Mutations in a nanobody designed against 6-carboxy-5,6,7,8-tetrahydropterin synthase

The target is bacterial 6-carboxy-5,6,7,8-tetrahydropterin synthase, with the sequence: MHTSITKSFRFDASHLLEWHAGACANLHGHGYRVEVTVIGEPDDNGIVLDFDEIDQIVTSEVIEALDHTHLNDLIENPTAELIAAWIFEKLAKSLAGLAAVRIYESPDTWAEVRG

The starting nanobody, numbered sequentially along its chain, is: EVQLQESGGGLVQAGGSLRLSCAASGSIDDIMRMGWYRQAPGKQREVVAVIFSSGIIVYVDSVKGRFTISRDNAKNTVYLQMNSLKPEDTAVYYCNVLHDDDPGRHEWGKGTLVTVSS

A model of the two together, with the target as the first chain:
């Protein structure tokens, strides 16, 4: 049996938007909404992966990295597809069962990268 | 430290084609992503096409269907085949490498000029 779980994350727009002119995923500078999907088989307790473990990995691999190192590069032309692909590449090494990363361009539209 | 060797720019008429190449050497084991950005006069530098080490490829919408990025892993070289060129594609094209570091580091080529005449 394969079980899928999805956790939603947001980036603080005020920190990531020091140079948000040209930011593709959030043209108004509020922030990005990201969904991370993991697939796997439940363990003996019926748990595929703890949501807290997902939160910790995403925070350390994605949130902290974006705050310090990608401001200059993401300012250039951070499209939703590019951001989603970057996040997927970062998380694939640490998050077993990573299946998809989705980043929203608007409430109704998104870019999604799948494994 | 990565060294980037770009080639392939030039002048071409609208509708024509060019092929850019960028070879990476040096400390290449931690490269996460290679590809191309461009900067037109008076504009910010924008992504054109990138390929991640996993094989994920991303294009900016304006070049989809016209440009193709590819990589020769044995040579650590990326290519950008640019077909159906438009005057709006005129820019300096920069090779870019993104390292898989914390924090991530970019390295940039010197750029190669592409001019598309109408």
């Amino acid at each position: 049996m394969h079980t899928s779980i999805t956790k939603s994350f947001r980036f603080d727009a005020s920190h990531l938007l020091e140079w948000h002119a040209g930011a593709c995923a959030n043209l108004h500078g509020h922030g990005y909404r990201v969904e991370v999907t993991v697939i796997g088989e439940p363990d003996d307790n019926g748990i595929v992966l703890d949501f807290d473990e997902i939160d910790q990995i995403v925070t350390s691999e994605v949130i902290e990295a974006l705050d310090h190192t990608h401001l200059n590069d993401l300012i250039e032309n951070p499209t939703a597809e590019l951001i989603a692909a970057w996040i997927f590449e970062k998380l694939a090494k640490s998050l077993a069962g990573l299946a998809a990363v989705r980043i929203y361009e608007s409430p109704d539209t998104w870019a999604e990268v799948r494994g | 430290e990565v060294q980037l060797q770009e080639s392939g720019g030039g002048l071409v008429q609208a509708g024509g084609s060019l092929r850019l190449s960028c070879a990476a050497s040096g400390s290449i084991d931690d490269i996460m992503r290679m590809g191309w950005y461009r900067q037109a006069p008076g504009k910010q530098r924008e992504v054109v096409a990138v390929i991640f080490s996993s094989g994920i490829i991303v294009y900016v919408d304006s070049v989809k269907g016209r440009f193709t990025i590819s990589r020769d892993n044995a040579k650590n070289t990326v290519y950008l085949q640019m077909n159906s060129l438009k005057p709006e594609d005129t820019a300096v094209y920069y090779c870019n490498v993104l390292h898989d570091d914390d924090p991530g580091r970019h390295e940039w080529g010197k750029g190669t000029l592409v001019t598309v005449s109408s």

All structures and effects on binding described here are computed rather than measured, and may be mistaken.

The first mutant changes the nanobody's Phe52 to Leu and Ser53 to Gly, both in CDR2, and is expected to hurt binding. Originally, Phe52 rests against the target's helical residues Ala85, Trp86 and Glu89, while Ser53 hydrogen-bonds to that glutamate. The mutant cannot be placed reliably on the target. Losing the ring or the hydroxyl could be responsible, and the starting design remains the running best.

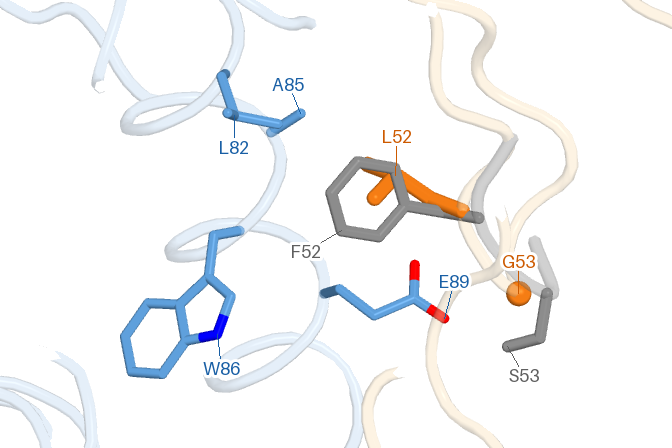
Phe52 to Leu and Ser53 to Gly are overlaid on the earlier pose near target Trp86 and Glu89, with old side chains gray, new ones orange and target residues blue. Here and below, any dashes link polar atoms that lie close in one sampled model; only those that persist from model to model count as bonds in the text.

Met32 to Phe and Arg33 to Trp in CDR1, with His106 to Lys in CDR3, are expected to help greatly. Phe32 keeps the methionine's contacts with target Trp86, Glu89 and Lys90, and Trp33 packs against target Leu82, which the arginine only grazed. Where histidine made little contact, Lys106 forms a salt bridge with target Glu76 and a hydrogen bond to the Asn72 backbone. Both added nonpolar contact and charge pairing may contribute, and all three mutations enter the running best.

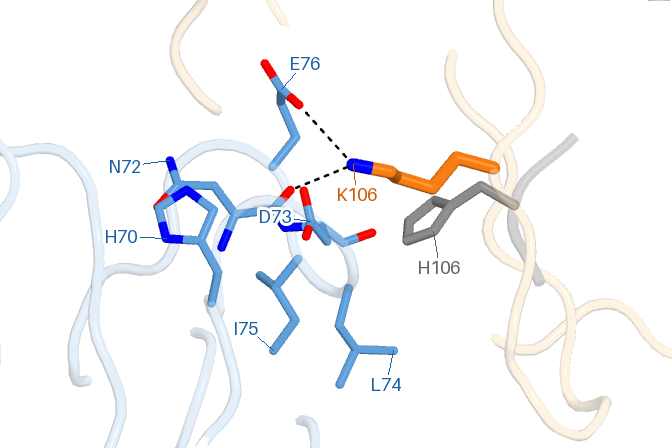
His106 to Lys is shown with target Asn72, Asp73 and Glu76.

Ser54 to Leu, in CDR2, is expected to help. Leucine gives up the serine's side-chain hydrogen bond to target Glu89 but keeps the backbone bond and packs against the glutamate. The nanobody's Gly55 and Ile56 gain backbone bonds to the same residue, although Ser53 loses its bond and Lys106 its links to target Asn72 and Glu76. The loop seems to fit more closely around Glu89, and Leu54 is carried forward.

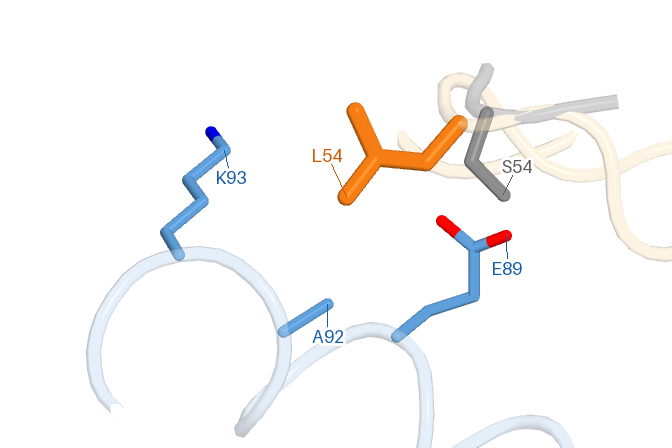
Ser54 to Leu is shown with target Glu89, Ala92 and Lys93.

Combining Ser53 to Val with Asp100 to Ser is expected to hurt badly. The modelled complex becomes too uncertain to interpret. In the running best, Ser53 hardly reaches the target, whereas Asp100 in CDR3 forms salt bridges with target Lys90 and Lys93. Removing that negative charge is the likelier cause, though the valine is not tested separately.

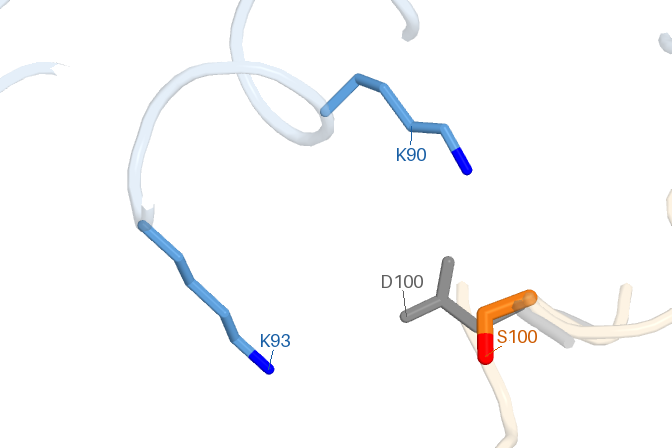
Asp100 to Ser is shown with target Lys90 and Lys93.

The mutant with Leu54 to Phe and Asp100 to Leu is expected to hurt considerably. No dependable binding position emerges. Leucine cannot replace the aspartate's charge beside the two target lysines, and phenylalanine may crowd the loop at target Glu89. Two different replacements of Asp100 now accompany a large loss, which suggests that its charge matters.

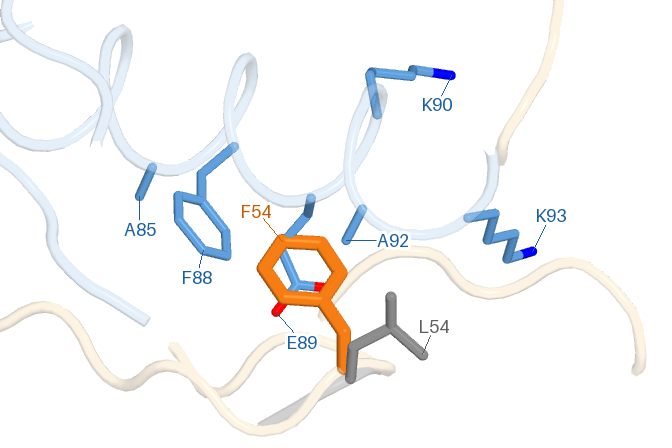
Leu54 to Phe is overlaid on the earlier pose near target Glu89, Ala92 and Lys93.

Phe32 to Leu, Gly104 to Asn and Lys106 to Met are together expected to make little difference. Leu32 keeps contact with target Glu89 but no longer reaches Trp86 or Lys90. Those two instead hydrogen-bond to the new Asn104 in CDR3, and Met106 lies against target Ile75 and Glu76. The nanobody's Gly55 and Ile56 lose their backbone bonds to Glu89. Gains and losses may cancel, and the running best stands.

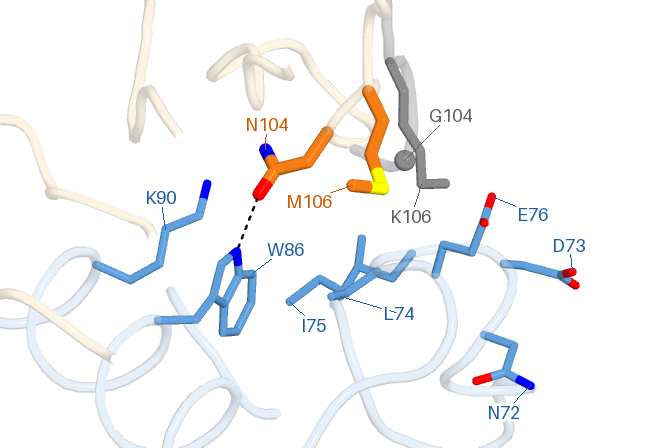
Lys106 to Met and Gly104 to Asn are shown with target Ile75, Glu76, Trp86 and Lys90.

With Phe52 to Gln and Leu54 to Val, the mutant is expected to hurt severely. Its placement on the target is unresolved. Glutamine puts a polar amide where the ring covered target Leu82, Ala85 and Trp86, a probable mismatch for so nonpolar a patch. The shorter valine may also lose packing against target Glu89.

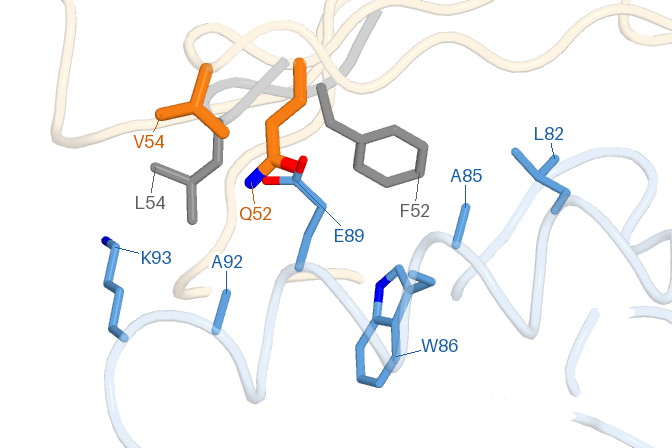
Phe52 to Gln and Leu54 to Val are overlaid on the earlier pose near target Trp86 and Glu89.

Phe52 to Trp, joined by Leu98 to Gly and Pro103 to Ile in CDR3, is expected to hurt. The larger ring keeps the phenylalanine's contacts and also reaches target Ile75, while neither new CDR3 residue steadily touches the target. Elsewhere, Trp33 leaves target Leu82 and the framework's Lys64 loses a salt bridge to target Glu81, though other framework contacts form. The contacts give no clear reason for the decline, and the mutant is set aside.

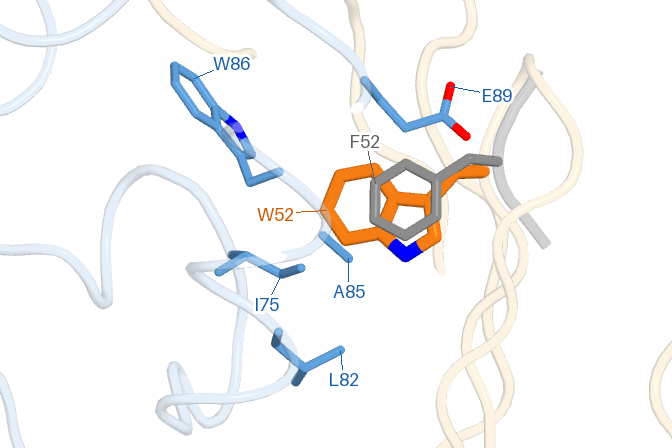
Phe52 to Trp is shown with target Ile75, Leu82 and Trp86.

Changing both Phe52 and Ser53 to His is expected to hurt a great deal. The prediction settles on no trustworthy complex. Histidine is aromatic but smaller and more polar than phenylalanine, so it may cover target Ala85 and Trp86 poorly. The second histidine also adds bulk near target Glu89.

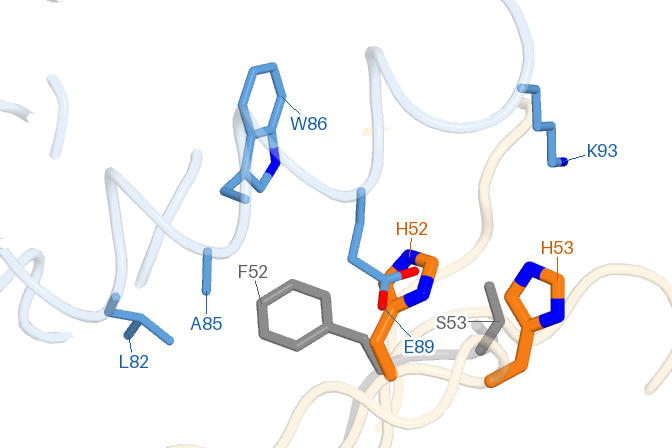
Phe52 to His and Ser53 to His are overlaid on the earlier pose near target Trp86 and Glu89.

Phe52 to Trp on its own is expected to hurt substantially. This time the nanobody cannot be positioned with confidence. Tryptophan did fit against target Leu82, Ala85 and Trp86 when two CDR3 mutations accompanied it, so size alone is an incomplete explanation. Tolerance of the larger ring may depend on the surrounding loops.

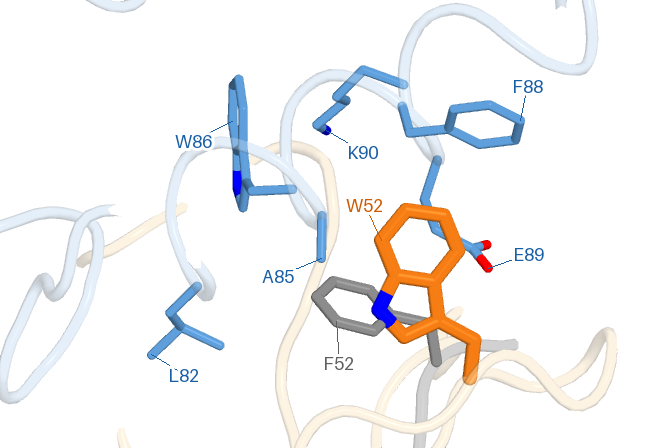
Phe52 to Trp is overlaid on the earlier pose near target Leu82, Ala85 and Trp86.

Gly104 to Pro is expected to hurt. Proline packs against target Leu74, which glycine only brushed, and Lys106 regains its salt bridge to target Glu76. However, Gly55 and Ile56 lose their backbone bonds to target Glu89, although Ser53 recovers its own hydrogen bond. A stiffer CDR3 may shift the nanobody at the expense of CDR2, and glycine is retained.

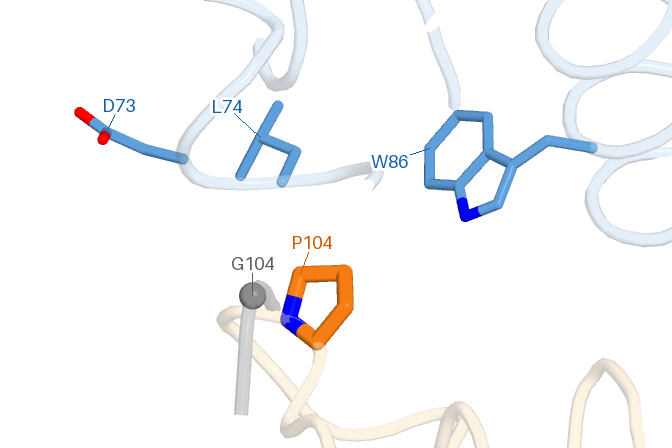
Gly104 to Pro is shown with target Asp73, Leu74 and Trp86.

Ile56 to Val in CDR2, paired with Leu98 to Gly, is expected to help. Valine keeps the isoleucine's contacts with target Phe88, Glu89 and Val113 and adds Ala85, while removing Leu98 sacrifices only marginal contact. The nanobody's Val47 now packs against target Asn77 and Val50 against Leu82, and Ser53 bonds to Glu89 again. Trp33 leaves Leu82, and the framework's Asp61 and Lys64 lose their repulsion and attraction, respectively, with target Glu81. Smaller side chains may permit closer seating, though neither mutation is isolated. Both join the running best.

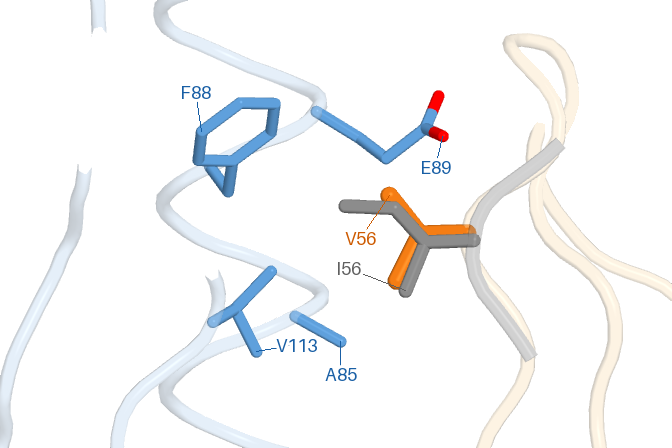
Ile56 to Val is shown with target Ala85, Phe88, Glu89 and Val113.

Three CDR2 mutations, Val50 to Pro, Leu54 to Phe and Gly55 to Thr, are expected to hurt heavily. The mutant has no well-defined position on the target. Previously, Val50 touched target Leu82, and the backbones of Leu54 and Gly55 bonded to target Glu89. Proline could distort the strand entering the loop, and threonine may resist a turn that glycine adopts easily.

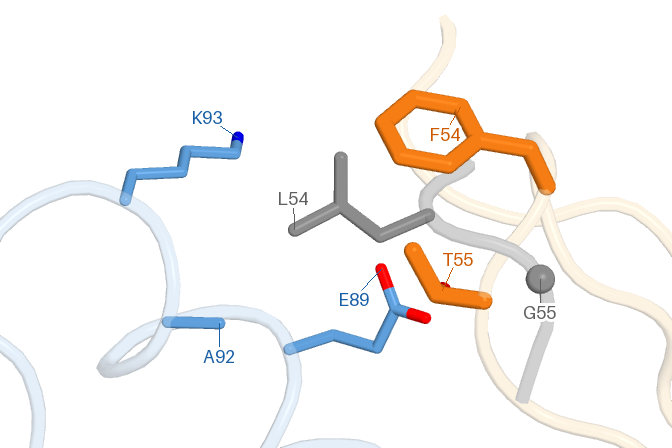
Leu54 to Phe and Gly55 to Thr are overlaid on the earlier pose near target Glu89, Ala92 and Lys93.

The single mutation Phe52 to Arg is expected to hurt sharply. No credible arrangement of the two proteins results. Although the acidic target Glu89 is close, the ring also covers Ala85 and Trp86, and this site apparently needs nonpolar surface more than a positive charge.

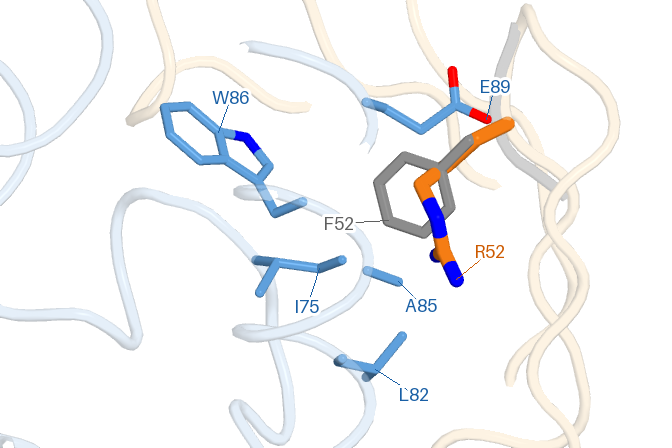
Phe52 to Arg is overlaid on the earlier pose near target Ala85, Trp86 and Glu89.

Phe52 to Trp with Pro103 to Ile is expected to hurt. Tryptophan adds contacts with target Ile75 and Leu82, but isoleucine loses the packing that Pro103 now makes against target Trp86. Ser53 and Asp100 each lose a hydrogen bond, and Lys106 replaces the framework's Arg45 as the salt-bridge partner of target Glu76. Removing the proline may unsettle CDR3, and neither mutation is kept.

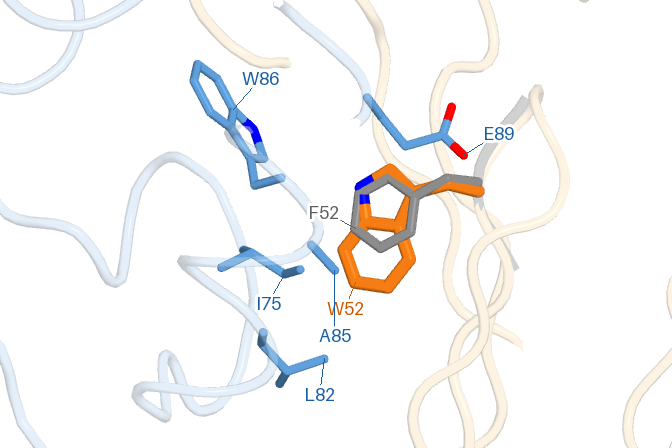
Phe52 to Trp is shown with target Ile75, Leu82 and Trp86.

Phe52 to Trp alongside Asp101 to Ser in CDR3 is expected to leave binding about the same. Tryptophan again extends to target Ile75 and Leu82, and neither residue at position 101 makes steady contact. Comparison with the preceding mutant hints that Pro103 is worth keeping. The larger ring brings no evident benefit, so the running best is unchanged.

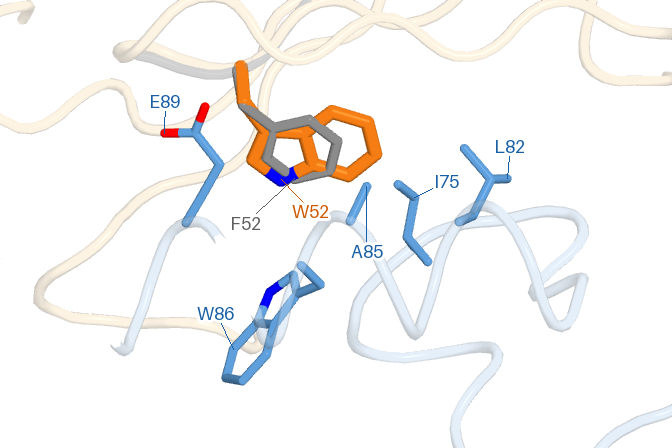
Phe52 to Trp is shown with target Ile75, Leu82, Ala85, Trp86 and Glu89.

The best design overall carries Met32 to Phe, Arg33 to Trp, Ser54 to Leu, Ile56 to Val, Leu98 to Gly and His106 to Lys. It has a confidently modelled interface and is predicted to bind far better than the starting nanobody. Its sequence is: EVQLQESGGGLVQAGGSLRLSCAASGSIDDIFWMGWYRQAPGKQREVVAVIFSLGVIVYVDSVKGRFTISRDNAKNTVYLQMNSLKPEDTAVYYCNVGHDDDPGRKEWGKGTLVTVSS

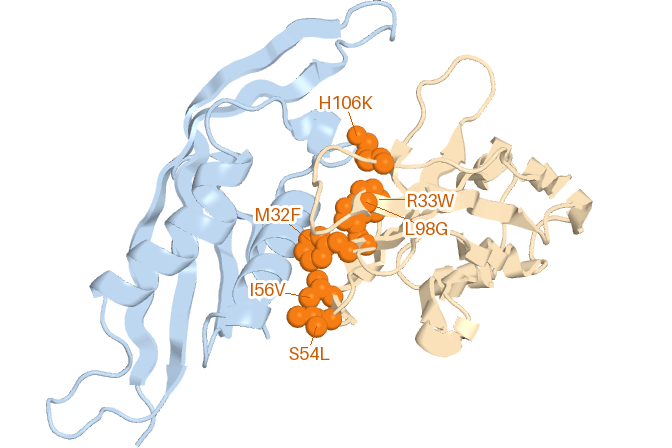
The whole final complex is shown with the target pale blue, the nanobody pale orange and the mutated side chains as orange spheres.

The predictions favor a binder that covers the target's helical face from Leu82 to Lys90 with nonpolar side chains. Phenylalanine suits nanobody position 52, supported by Phe32, Val50, Val56 and Pro103. Target Glu89 is best served by hydrogen bonds from Ser53 and the backbone of residues 54 to 56, with Leu54 packed against it. Target Lys90 and Lys93 appear to call for an acidic residue at position 100, while Trp33, Tyr37, Arg45, Val47 and Lys106 engage the target's Asn72 to Asn77 segment.

The predictions disfavor arginine at position 52 and proline at 104, and tryptophan at 52 is at best neutral. Smaller or polar residues at 52, phenylalanine at 54 and loss of the charge at 100 also look best avoided, although each is tested only alongside other mutations.